The surface this binder covers on adenosylcobinamide kinase takes in a helix, nearby strands and the loops around them, with hydrophobic side chains lying among charged ones. The binder is a helical minibinder of 72 residues. All structures and outcomes here are computed, not measured.

Target sequence: MNKMASITLVTGGAASGKSRWAISYFRTCDNVLYMNTSPEMPEETLHRLEYSTKENEVEWEIVNDVKDPVPLIKDHKFFILDDLGSYVASLMREKAADINNITKEEYETIRSEAVNKVIECMDKVVEINGALVIITLEPGFSVMPLSSEQTSFRDILGAVNQRIANTAQEVYLSVSGIQFRIK

Starting binder: SSDESRRQYRLLLFAVNEIMEYFEKNGKLSESLKKELEEIRAQIQSENLSEEELDKIMKKLRKLLREIRKSR

The two are predicted to dock like this:
């Protein structure tokens, strides 16, 4: 069997069109699993997904509030992980004793777990010859952090993004609704 | 072809390969079905299909995949 797996990362600032791009990526595909790492999908994203699936006559599955995406890599070939920002924020709340004073050890634990879990997802998708689009936030494109928590989030997510981008086959930068392939 | 076109062809190859794997694994890949799917795969790999031809292939493969899922 030829190697067919496709692992893509899309990064960019808030409201840059990343989710719209990911939905369009798979728009003609049936049985896509949309893994949302927030408690609920933003209304705009849900409406866009519903419009796209109706227009293209396909059916997708949505899982919200994903804390661990690894067990979800089954029974599908196509996956969207939306997004690493909310995922890292959730890990910080779970692992840090004081989110405003994250220790060096806590920093490394959170970063390492996020990287390992996402890479494990990528590996499982490769095993099944599937396709995965990972959505992340580019933290350097946001306003300057005003708190220790925001600084830690920027630093951890940035480190996670670098590791995932290094492993992904393709990386896109989303700016103002336009996407550029940067790897 | 553009990145988007190349991506759409790749996704169609995923579909063809999934169908072939299913029927082969379940002992249902007849010689005529295998030949048909191999011809479709070759057409996709040529990356020289009109929009109409691409749409027809896409809808055919989607229908087969849905039938596979229902027959389980």
């Amino acid at each position: 069997m030829n190697k067919m797996a496709s692992i893509t990362l899309v990064t960019g600032g808030a409201a840059s069109g990343k989710s719209r791009w990911a939905i369009s990526y798979f728009r003609t595909c049936d049985n896509v699993l949309y893994m949302n790492t927030s408690p609920e999908m933003p209304e705009e994203t849900l409406h866009r997904l519903e419009y796209s699936t109706k227009e293209n006559e396909v059916e997708w599955e949505i899982v919200n509030d994903v804390k661990d995406p690894v067990p979800l890599i089954k029974d599908h070939k196509f996956f969207i992980l939306d997004d690493l920002g909310s995922y890292v924020a959730s890990l910080m709340r779970e692992k840090a004793a004081d989110i405003n004073n994250i220790t060096k050890e806590e920093y490394e634990t959170i970063r390492s777990e996020a990287v390992n879990k996402v890479i494990e997802c990528m590996d499982k998708v490769v095993e099944i010859n599937g396709a995965l689009v990972i959505i992340t936030l580019e933290p350097g494109f946001s306003v300057m952090p005003l708190s220790s928590e925001q600084t830690s989030f920027r630093d951890i997510l940035g480190a996670v993004n670098q590791r995932i981008a290094n492993t992904a086959q393709e990386v896109y930068l989303s700016v103002s609704g336009i996407q550029f392939r940067i790897k | 072809s553009s990145d988007e076109s190349r991506r759409q062809y790749r996704l169609l190859l995923f579909a063809v390969n999934e169908i072939m794997e299913y029927f082969e694994k379940n002992g249902k890949l007849s010689e005529s079905l295998k030949k048909e799917l191999e011809e479709i795969r070759a057409q996709i790999q040529s990356e020289n299909l009109s929009e109409e031809e691409l749409d027809k292939i896409m809808k055919k493969l989607r229908k087969l995949l849905r039938e596979i899922r229902k027959s389980r």

At the start, the binder's helix 1 sets L11 and F14 against the target's F78, while helix 3 brings R62, R66 and R69 to the target's D30. Each variant is compared with the template, the best design so far, and every substitution is in the binder.

Will the target be bound less tightly after R66N?

Result: Yes, far less tightly, the prediction says. In helix 3, R66 forms a salt bridge with the target's D30 and a hydrogen bond to its E57 backbone. Asparagine is shorter and neutral, probably a poor match for this acidic patch, and the variant has no reliable pose.

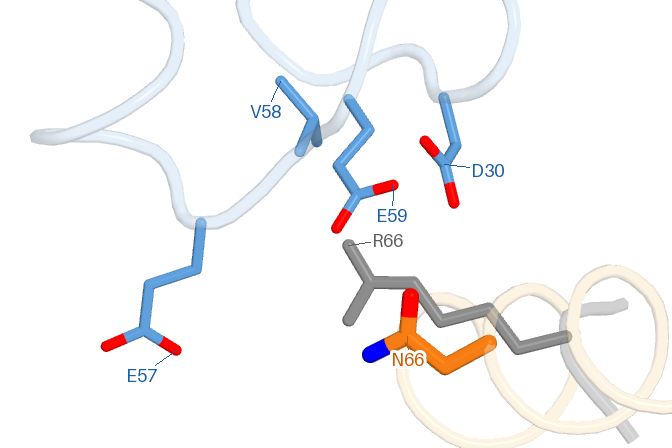
R66N near the target's D30 and E57, with the old side chain gray, the new one orange and target residues blue. Each close-up shows one of several predicted models, with close polar atoms joined by dashes; the text goes by what most predictions agree on, which may be fewer bonds.

Would D3I, R6K, E18R and R69G together be a gain or a loss for binding?

Result: A large predicted loss. E18R puts a positive charge where helix 1 meets the target's K77, and R69G removes a salt bridge to its D30. Binder positions 3 and 6 start near the target's R181. With no dependable pose, the blame cannot be divided.

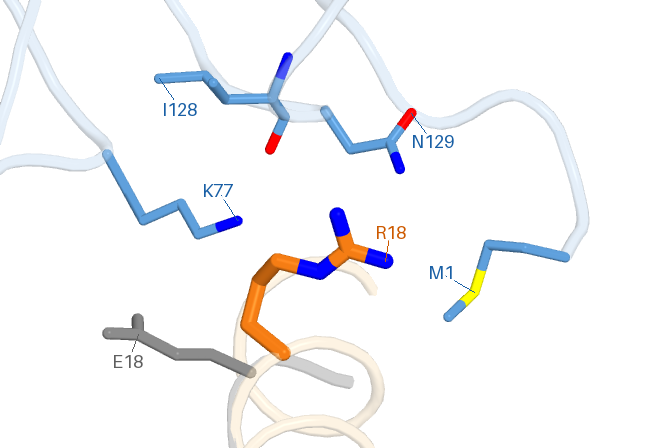
E18R, laid onto the earlier design's pose, near the target's M1 and K77.

If you tried R7F, what outcome would you anticipate?

Result: A decline in predicted binding. R7, in helix 1, rests against the target's Y25. An aromatic partner sounds plausible, but no convincing complex emerges, perhaps because the site suits a flexible side chain with a polar tip.

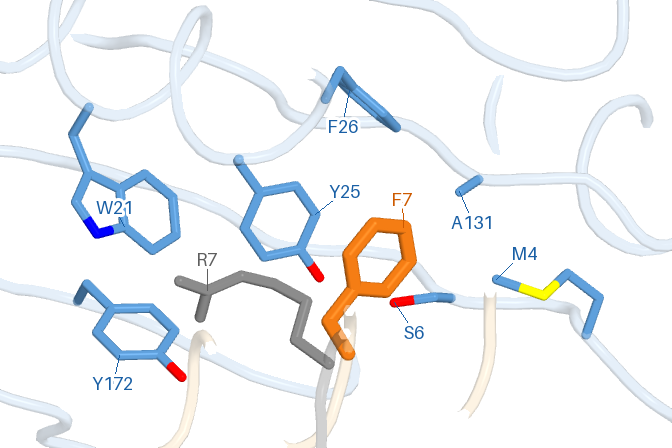
R7F beside the target's W21, Y25 and F26.

Will E4N loosen the binder's hold?

Result: Yes, the modelled hold is much looser. E4, early in helix 1, forms a salt bridge with the target's R27. Neutral asparagine cannot supply that charge, which may be why this variant finds no clear placement.

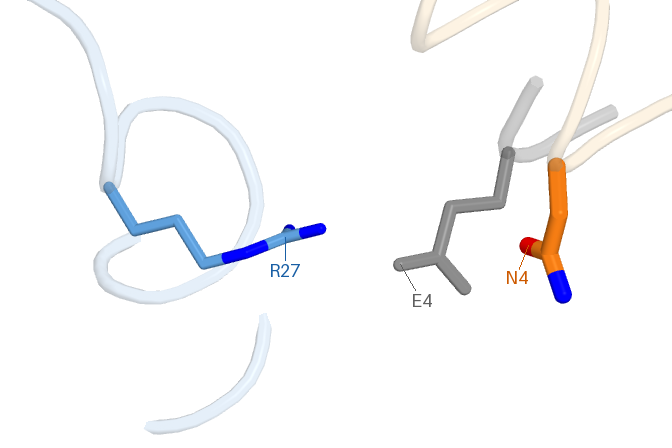
E4N next to the target's R27.

Would R10D be a gain or a loss?

Result: A large loss in computed binding. From helix 1, R10 hydrogen-bonds to the target's S6 and pairs with its E170. The new pose is uncertain, but aspartate would likely turn attraction to that glutamate into repulsion.

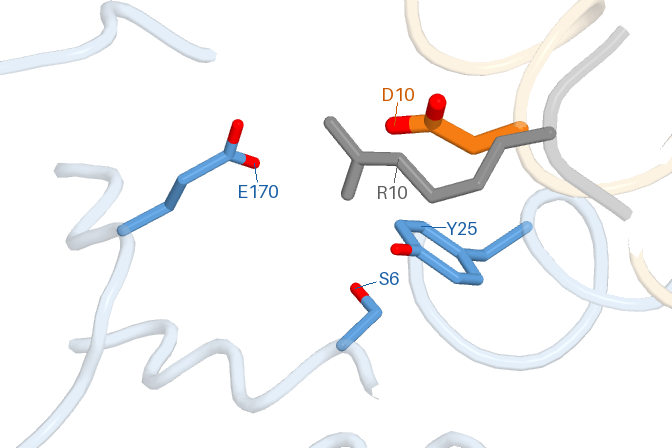
R10D with the target's S6, Y25 and E170.

What would you anticipate from R66Y?

Result: A predicted decline. Tyrosine has more reach than asparagine, yet it too gives no trustworthy pose. Neither can replace the salt bridge to the target's D30, suggesting that positive charge matters here.

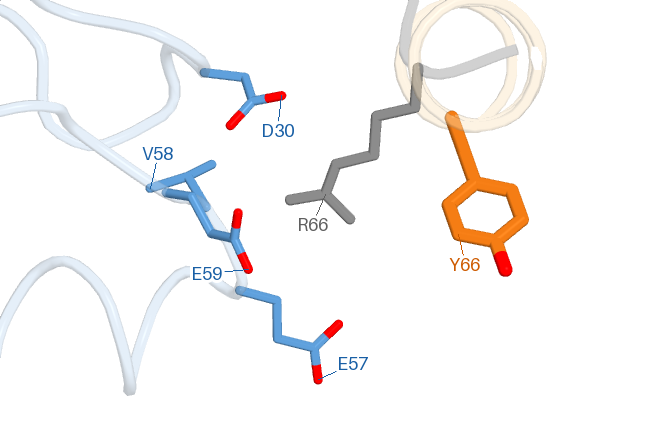
R66Y near the target's D30, E57 and V58.

Will the target be bound less tightly after L11Y?

Result: Yes, predicted binding is far weaker. L11, in helix 1, nestles among the target's F26, C29 and F78. Tyrosine's ring and hydroxyl may be too bulky and polar for that hydrophobic spot, though there is no firm pose to check.

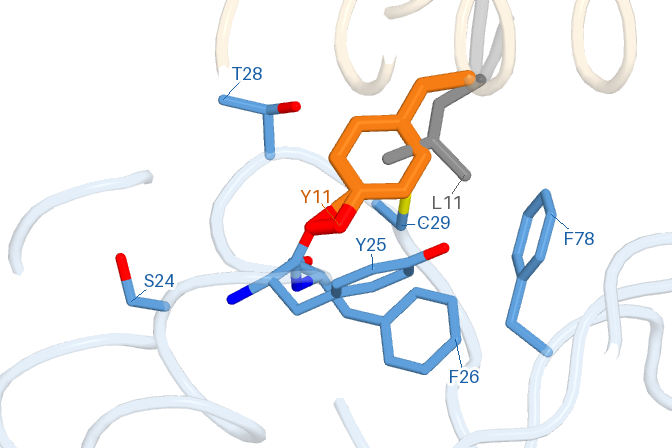
L11Y among the target's F26, C29 and F78.

Would E18D be a gain or a loss?

Result: A predicted loss. E18 lies against the target's K77. Aspartate keeps the charge but is one carbon shorter, so reach may matter, although the variant cannot be placed with confidence. The starting design remains the template.

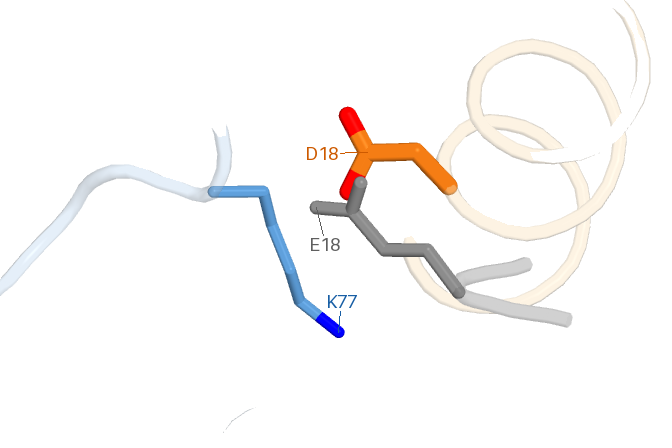
E18D beside the target's K77.

If you tried F14I, what would you expect?

Result: A large improvement in predicted binding. F14 spreads from helix 1 over the target's M4, A5, S6, F78 and N129 through A131. Isoleucine covers a smaller patch of the target: K77, F78 and G130. Meanwhile, the binder's L11 gains contact with the target's Y25, and its R62 loses a hydrogen bond to the target's T28 backbone. A compact hydrophobic side chain may let the helix seat better. This variant becomes the template.

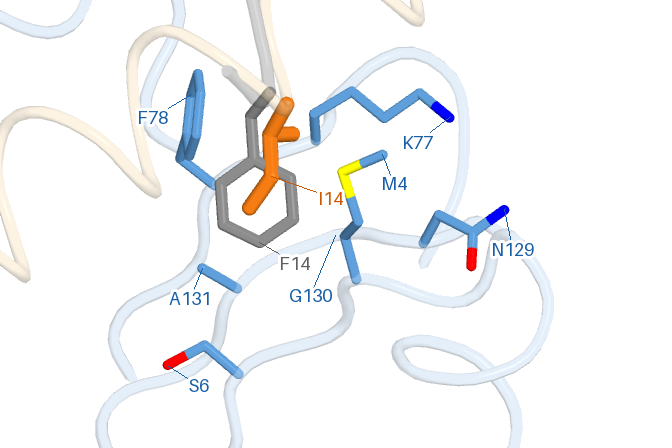
F14I amid the target's M4, K77, F78 and G130.

Will Y9D weaken binding?

Result: Yes, the computed binding is weaker. Neither residue at this helix 1 position touches the target steadily. The binder's Q8 even gains hydrogen bonds to the target's T28 and Y25 backbone, so the contacts do not explain the decline.

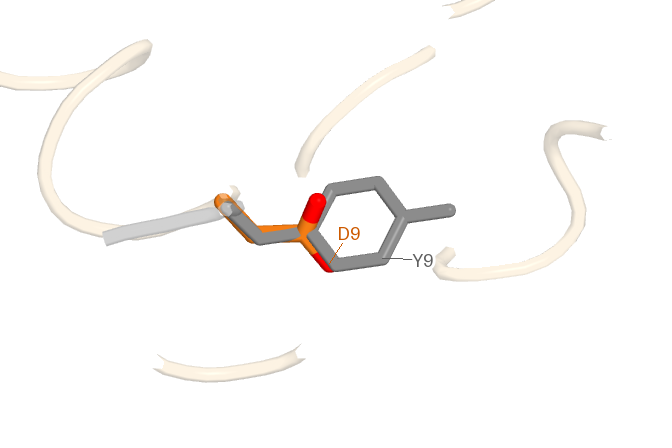
Y9D, with no target residue close enough to draw.

Would E4D be a gain or a loss?

Result: A predicted gain. In the current template, E4 no longer has a steady partner, and aspartate restores the salt bridge to the target's R27. The shorter acid may better suit how the helix now sits. The binder's Q8 also gains the hydrogen bonds seen with Y9D, where they were not enough to bring a gain. E4D joins the template.

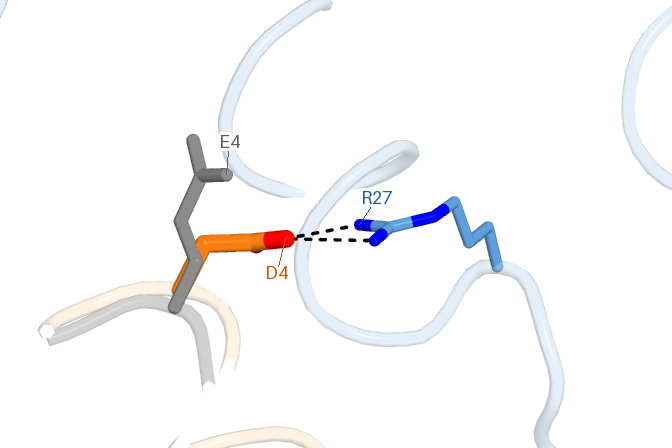
E4D next to the target's R27.

What would you anticipate from combining R10Y, L13V, N17H and M58Y?

Result: A decline in modelled binding. R10 now only grazes the target, whereas tyrosine lies along its M4, A5 and S6 and hydrogen-bonds to the backbone. The binder's V13 keeps contact with the target's M4, and H17 firms up a faint one there. In helix 3, Y58 still meets the target's T28 and adds a hydrogen bond to its N56 backbone. Other contacts appear too, but the binder's R62 and R69 lose packing against the target's D30 and N31, respectively. Those losses may outweigh the additions, though no single substitution can be blamed.

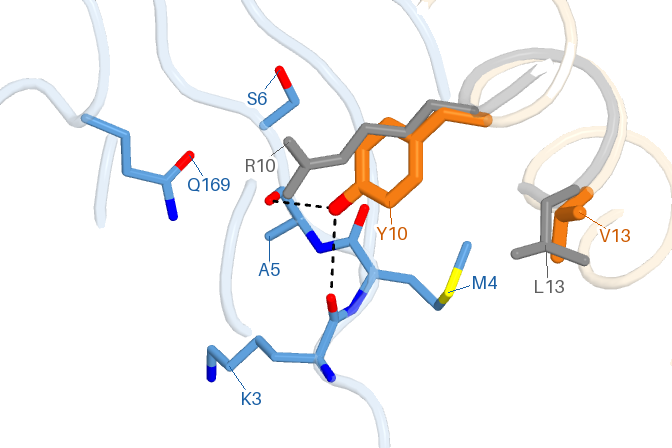
R10Y and L13V near the target's M4, A5 and S6.

Will the target be bound less tightly after D3E?

Result: No, about equally tightly, by prediction. D3, at the start of helix 1, just brushes the target's Y172. Glutamate hydrogen-bonds to it and forms a salt bridge with the target's R181, but also approaches its E170, where repulsion may cancel the benefit. The template stays unchanged.

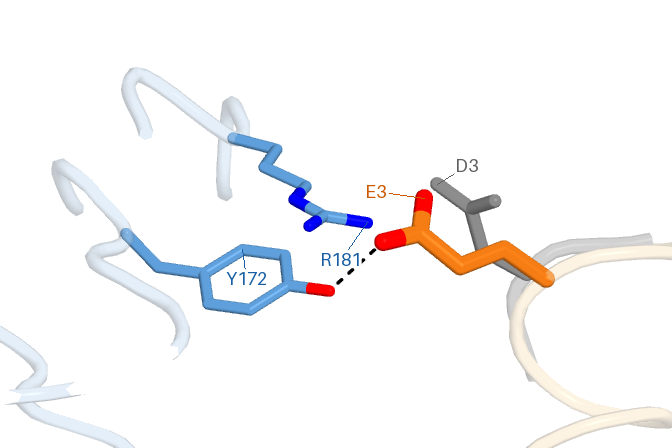
D3E with the target's Y172 and R181.

Would I14H be a gain or a loss?

Result: A predicted loss. Histidine keeps isoleucine's contacts with the target's F78 and G130, touches its M4, and hydrogen-bonds to its M4 and N129 backbones. As with phenylalanine, a ring seems to suit this spot less well, and burying polar atoms may carry its own cost.

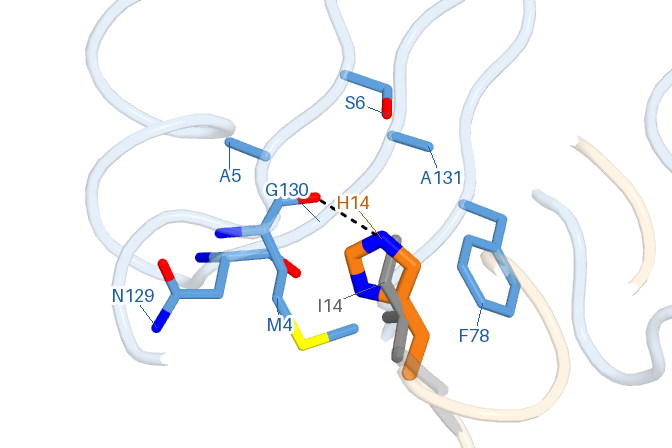
I14H among the target's M4, F78, N129 and G130.

If you tried D3E, R10M, A15V and E67A together, what would you anticipate?

Result: An improvement in predicted binding. The binder's E3 again engages the target's Y172 and R181. M10 settles against the target's S6, and V15 against its F78, where the old side chains made only glancing contact. The binder's I14 also picks up the target's M4, while position 67, in helix 3, has no steady contact before or after. Closer hydrophobic packing is a plausible reason, but only D3E was tried alone, with essentially no effect. All four substitutions are kept.

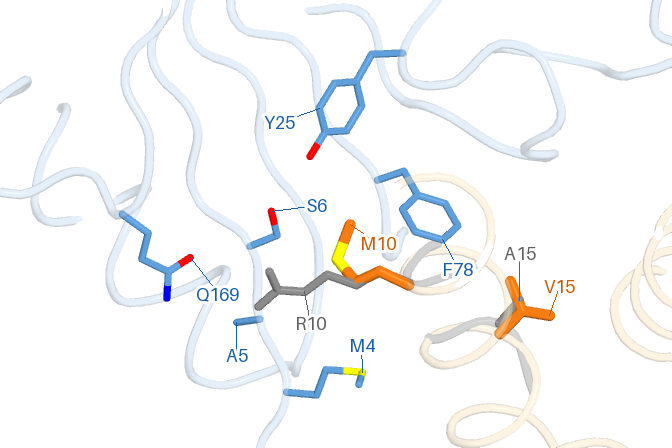
R10M and A15V near the target's M4, S6 and F78.

That variant is the best design overall. It carries D3E, E4D, R10M, F14I, A15V and E67A, and is predicted to bind far better than the start, with a confidently modelled interface.

Final binder: SSEDSRRQYMLLLIVVNEIMEYFEKNGKLSESLKKELEEIRAQIQSENLSEEELDKIMKKLRKLLRAIRKSR

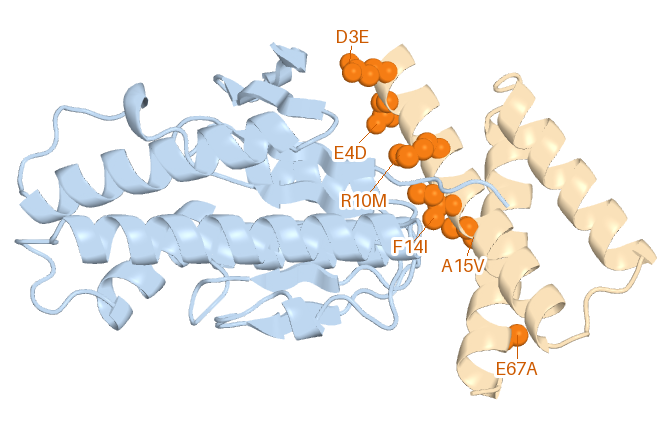
The final complex, with the target pale blue, the binder pale orange and side chains that differ from the start as orange spheres.

So what does this target want? The predictions favor a hydrophobic face on helix 1, built without rings, around the target's F78: leucine at 11 and isoleucine at 14. Methionine at 10 and valine at 15 fit that picture, though their support comes only from a combined variant.

Around this core, they favor aspartate at 4 for the target's R27, arginine at 7 for its Y25, and glutamate at 18 for its K77. On helix 3, arginines at 62, 66 and 69 meet the target's D30, with the clearest evidence for 66. Avoid aromatic rings at 7, 11 and 14, aspartate at 9, 10 or 18, and loss of charge at 4 or 66. Extra contacts alone do not guarantee better predicted binding.